The target was the ribosomal protein S18 acetylase RimI-like enzyme from Bacillales.

Target sequence: MEEVRIVNDLTDVDWEELQSLFHAVGWDRPSAEKLKIAFTSSYLVSLAYLDGKLIGCGRVISDGQFYGSIYDVIVHPLYQGNKIGKKVMDNILHKMSDIPFIHLTATHGKEGFYNKLGLRKHKTAMARYLDANKEKEYLE

Starting nanobody (VHH), numbered sequentially along the chain: QVQLVESGGGLVQPGGRLRLSCAASGFTESINAMQWYRQSPGTERELVAAIILVNGYTDYGDSVKGRFTISRDNAKTTVYLEMNSLKPEDTATYYCSALDIDDRYWGRGTQVTVSS

All structures and binding effects described here were computed, and would need confirming by experiment.

## Mutant 1: N32Y and I101S

The N32Y/I101S mutant was predicted to be a far weaker binder than the starting design, which remained the lead. Originally, N32 in CDR1 hydrogen-bonded to target Q80 and K110, while I101 in CDR3 lay against target V75, G85 and F113. The mutant could not be placed reliably. Serine may have sacrificed hydrophobic contact, or tyrosine may have crowded a polar site.

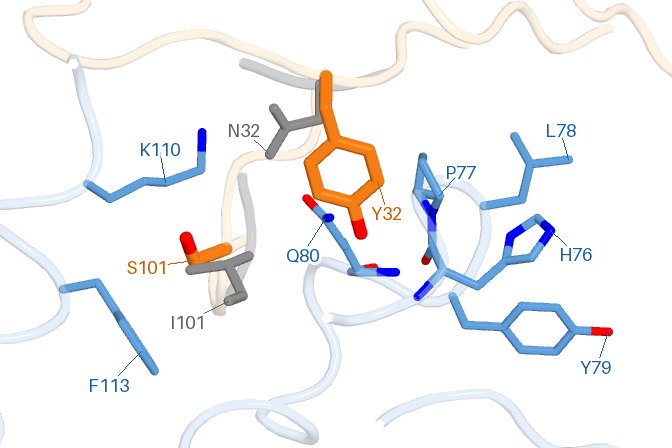
N32Y and I101S are laid onto the earlier pose, with old side chains gray, new ones orange, and target residues including Q80, K110 and F113 blue. In every panel, a dashed line is a polar contact in that particular model; the text follows the consensus of the predictions, so the two can differ.

## Mutant 2: Y57R and L99I

With Y57R and L99I, modelled binding dropped sharply. Binder Y57 in CDR2 and L99 in CDR3 had both rested against target L78, with L99 also reaching Q80. No dependable binding mode emerged. Poorer packing around that leucine was a plausible cause, although neither swap was tested alone.

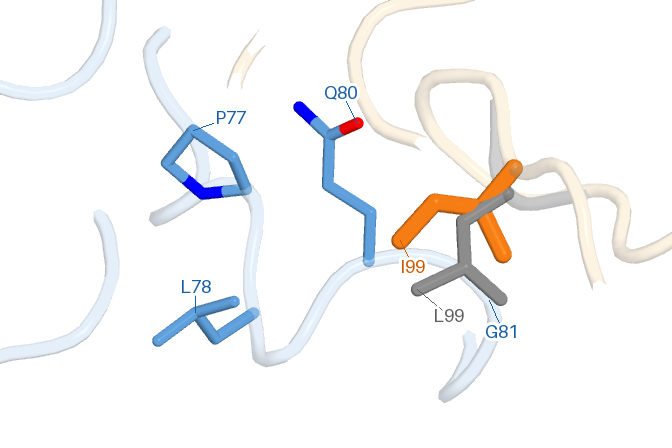
L99I is shown with target P77, L78, Q80 and G81.

## Mutant 3: S30R and D100E

Next to the current lead, the S30R/D100E mutant was predicted to bind worse. In CDR1, S30 had only grazed target G109 and K110, whereas R30 hydrogen-bonded to the G109 backbone. In CDR3, E100 kept the main-chain bond to target G81, while binder D102 traded its bond to target K83 for one to I84. These contacts did not clearly explain the decline.

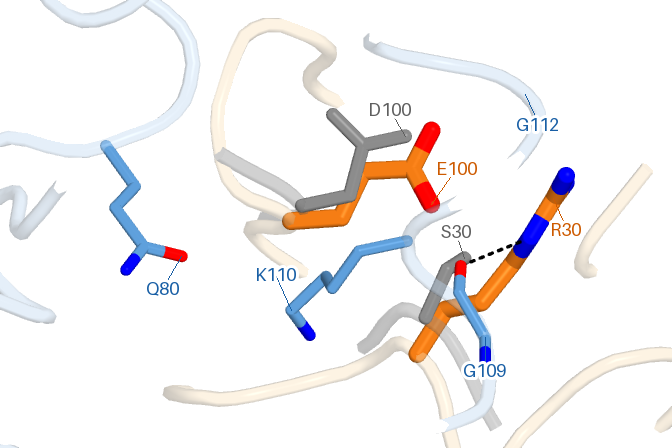
S30R and D100E are shown with target Q80, G109, K110 and G112.

## Mutant 4: D100T

Carrying D100T, the modelled complex appeared more stable, and this mutant became the current lead. Threonine preserved the main-chain bond to target G81. The gains arose in CDR1, where E29 formed a salt bridge with target K116 and S30 hydrogen-bonded to the target backbone at H108 and G109. An uncharged, branched residue may have helped indirectly by altering how the loops sat.

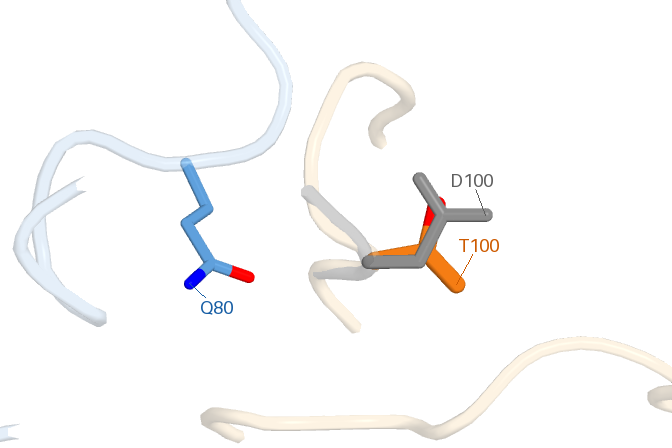
D100T is shown beside target Q80.

## Mutant 5: S30D and D102Q

With S30D and D102Q, the predicted interaction suffered badly. Binder S30 had bonded to target H108 and G109, and D102 in CDR3 to the target backbone from N82 to K86. Aspartate is well suited to accepting bonds from backbone amides at the start of a helix, a role the longer, neutral glutamine may have filled poorly. The mutant's placement was uncertain, however, and S30D could also have contributed.

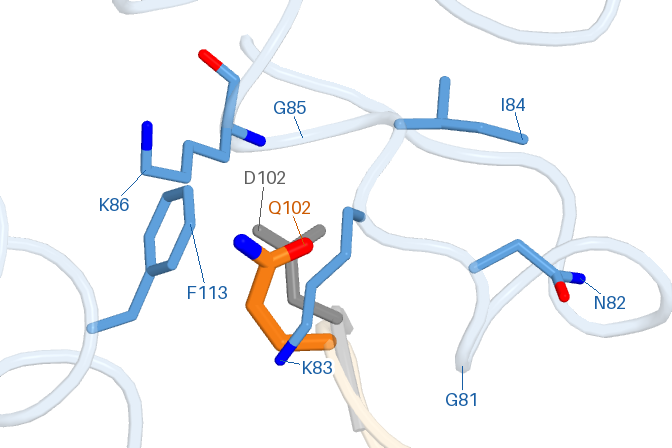
D102Q is shown with target G81 through K86 and F113.

## Mutant 6: N32Q and D103T

N32Q with D103T gave a far worse predicted binder. In the current lead, N32 hydrogen-bonded to target Q80, and D103 in CDR3 formed salt bridges with target K83 and K116. The mutant had no trustworthy orientation on the target. Lengthening the amide may have spoiled its geometry, and threonine offered no charge to pair with the lysines.

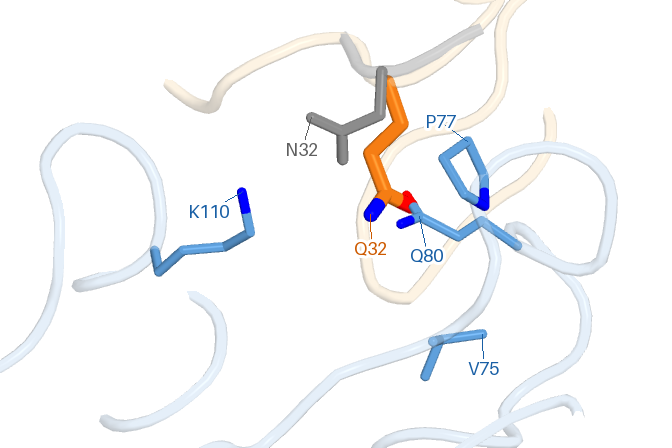
N32Q is laid onto the earlier pose beside target V75, P77, Q80 and K110.

## Mutant 7: I52E and I101F

As a variant of the current lead, I52E/I101F was computed to be a much weaker binder. I52 in CDR2 had covered target P77 and L78, but glutamate only brushed P77. Binder F101 newly reached target V73, I74 and G85 while losing Q80, and binder S30, A33 and V54 also shed contacts. A charge beside the nonpolar proline and leucine was probably unfavorable, though its effect could not be separated from that of I101F.

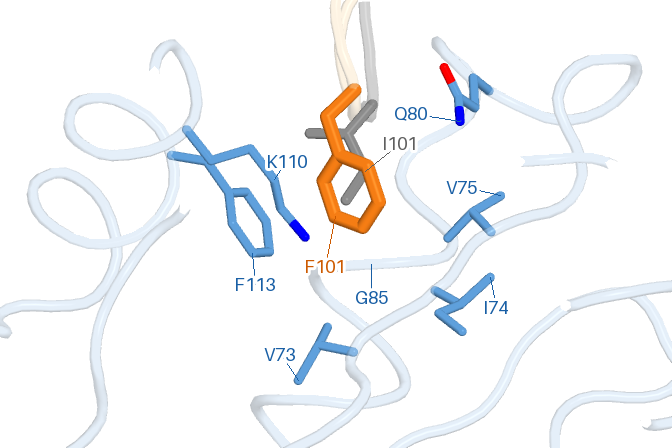
I101F is shown with target residues including V73, I74, V75 and F113.

## Mutant 8: L99N and I101W

When L99N and I101W were tried together, modelled binding rose, and both were carried forward. Where binder L99 had leaned on target L78 and Q80, N99 kept the Q80 contact and hydrogen-bonded to the P77 and L78 backbone. Binder W101 retained isoleucine's packing against target V75, Q80, K110 and F113 and added V73, I74 and G85, suggesting that the larger ring filled this site more completely.

Binder A33 and A50 also met target L78, and binder N55 bonded to the backbone of target H23. The E29 salt bridge and S30 hydrogen bonds gained with D100T disappeared.

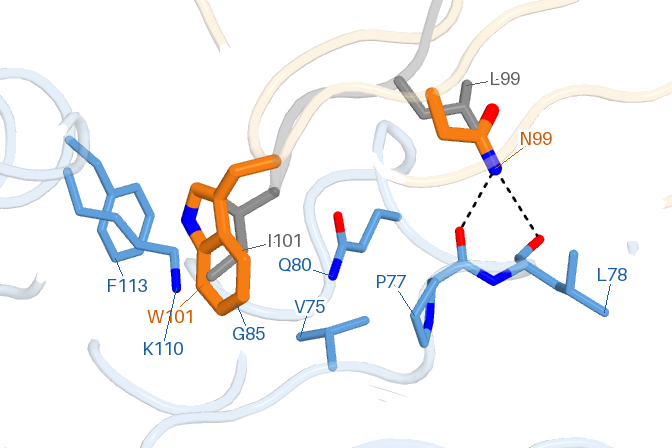
L99N and I101W are shown with target residues including V75, P77, L78, Q80 and F113.

## Mutant 9: W101F

Next to the current lead, the W101F mutant was predicted to bind far worse. Phenylalanine kept most of tryptophan's partners but no longer reached target Q80. Binder A50 and N55 lost their new contacts, N99 lost its bond to target L78 while gaining one to Q80, and binder D102 engaged target K83. This single swap indicated that an aromatic ring alone was insufficient, perhaps because the larger indole also positioned the surrounding interface.

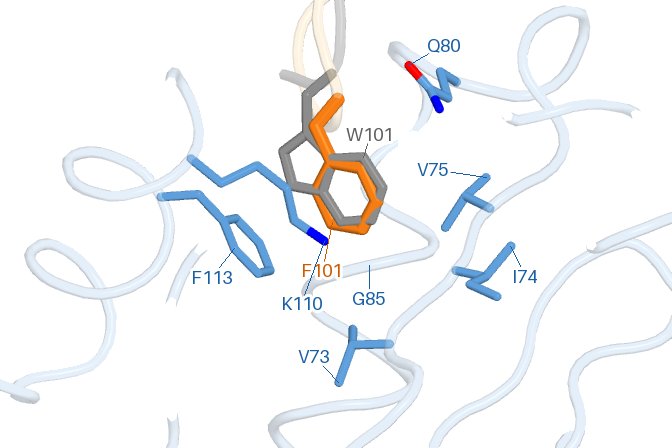
W101F is shown with target residues including V75, Q80, K110 and F113.

## Mutant 10: A33M

Carrying A33M, the computed complex appeared much less stable than the current lead. A33 in CDR1 had sat against target P77 and L78, whereas methionine found no lasting contact. The binder shifted, bringing its E29 to target G112, F113 and K116 but pulling its N32 and A50 away from target Q80 and L78. The site probably lacked room for the longer side chain.

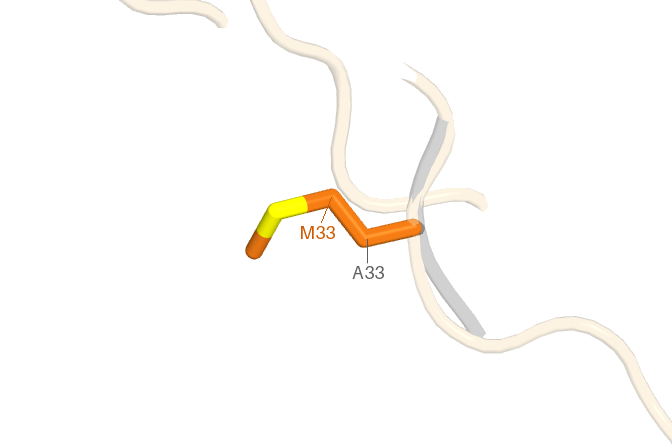
A33M is shown with the old binder laid onto the new pose and no target residue near enough to draw.

## Mutant 11: V54T

The predicted interaction was essentially unaffected by V54T, and the swap was not retained. V54 in CDR2 had touched target G26, while the similarly shaped threonine hydrogen-bonded to the backbone of target A24. Binder N55 meanwhile lost its bond to target H23, so the changes may have cancelled out.

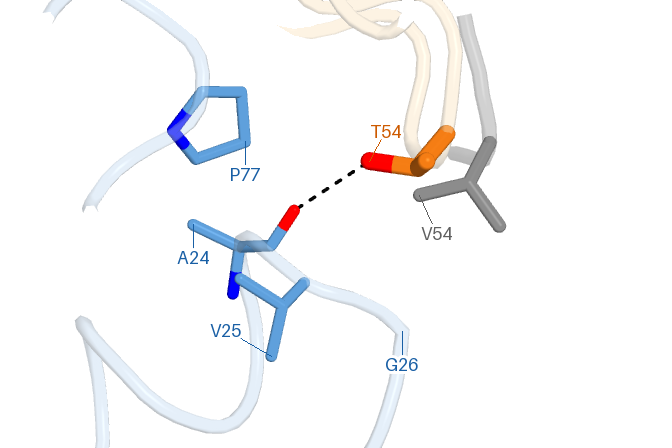
V54T is shown with target A24, V25, G26 and P77.

## Mutant 12: T28I and R104L

T28I with R104L gave a better predicted binder, which became the current lead. Position 28 in CDR1 made no persistent target contact before or after. In CDR3, R104 had bonded to the backbone of target L78, whereas leucine only skimmed G81 and N82.

Binder Q35 now packed against target L78, and binder N99 against target P77 and L78, although its bond to P77 was lost. Removing arginine may have let this target loop settle closer, but a contribution from T28I could not be excluded.

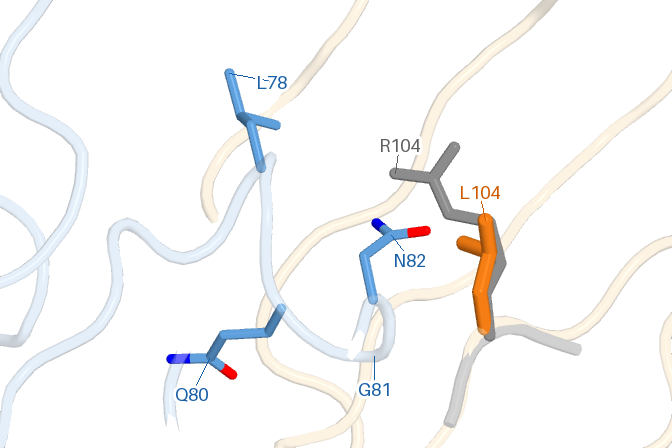
R104L is shown with target L78, Q80, G81 and N82.

## Mutant 13: D103A and L104W

The D103A/L104W mutant was predicted to be a weaker binder than the current lead. Binder D103 by now only grazed target G81, as did its replacement. At position 104, tryptophan went beyond leucine's glancing contacts to lie against target M1 and N82, but binder W101 lost target I74. Extra bulk at the edge may have disturbed the central packing, although losing the charge could also have mattered.

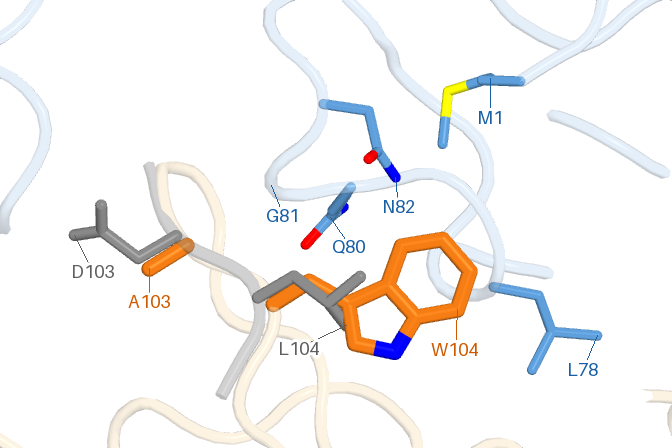
D103A and L104W are shown with target M1, L78, Q80, G81 and N82.

## Mutant 14: W101Y

With W101Y, modelled binding dropped. Tyrosine held on to target V75, Q80, K110 and F113 and kept the main-chain bond to G81, but lost V73, I74 and G85. Its smaller, hydroxyl-tipped ring seemingly suited the nonpolar part of the site less well than the indole.

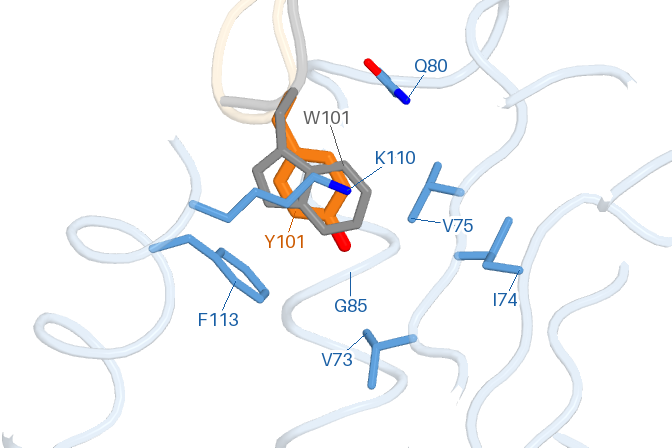
W101Y is shown with target residues including V73, I74, Q80 and G85.

## Mutant 15: W101I

Next to the current lead, the W101I mutant was expected to bind far worse. Restoring the original isoleucine left only the main-chain bond to target G81 and packing against K110, with the contacts to V73 through V75, Q80, G85 and F113 gone. This reversion isolated tryptophan's importance in the current lead, without establishing what L99N had contributed.

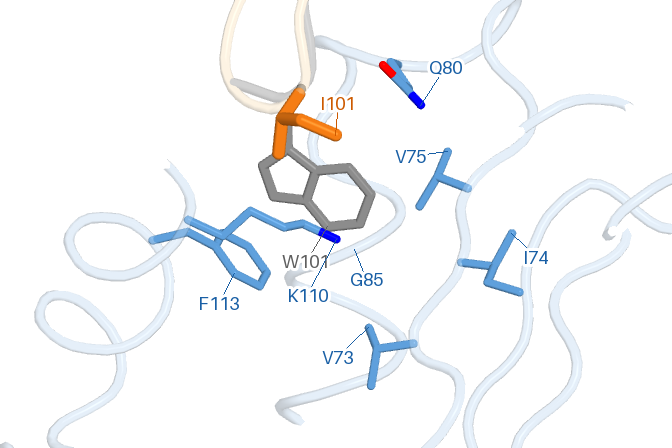
W101I is shown with target residues including V75, Q80, K110 and F113.

## The final design and the target's preferences

The best design was mutant 12, carrying T28I, L99N, D100T, I101W and R104L. It was predicted to bind far better than the starting nanobody, with a confidently modelled interface.

Final sequence: QVQLVESGGGLVQPGGRLRLSCAASGFIESINAMQWYRQSPGTERELVAAIILVNGYTDYGDSVKGRFTISRDNAKTTVYLEMNSLKPEDTATYYCSANTWDDLYWGRGTQVTVSS

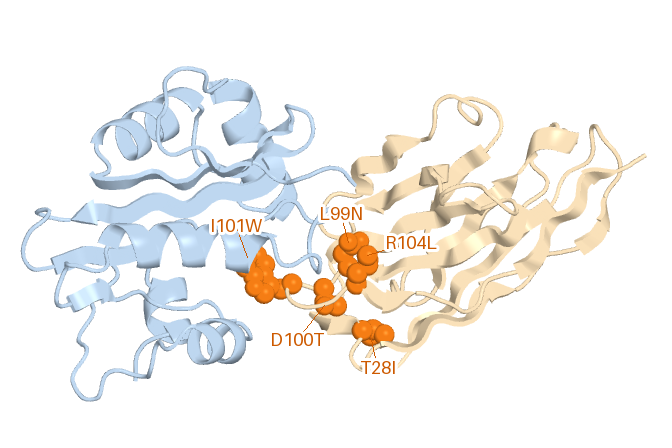
The whole final complex is shown with the target pale blue, the binder pale orange, and side chains that differ from the start as orange spheres.

The predictions favored a binder gripping the target loop from V73 to G81. The clearest preference was for tryptophan at binder position 101, spanning that loop and target G85, K110 and F113. Phenylalanine, tyrosine and isoleucine each fell short. Beside it, threonine was preferred to aspartate at 100, and both positions bonded through their main chains to target G81.

Around target P77 and L78, the favored arrangement combined a small binder residue at 33, nonpolar A50 and I52, and packing from Q35. Asparagines at binder positions 32 and 99 supplied hydrogen bonds to the same loop, and position 54 accepted valine or threonine. I28 and L104 were supported only as a pair.

The predictions argued most directly against shrinking W101 or placing a long side chain at 33. Paired swaps also suggested, less certainly, avoiding a negative charge at 52, larger residues at 32, replacement of D102 and a bulky ring at 104. New contacts at the periphery tended not to pay when the grip on the central loop loosened.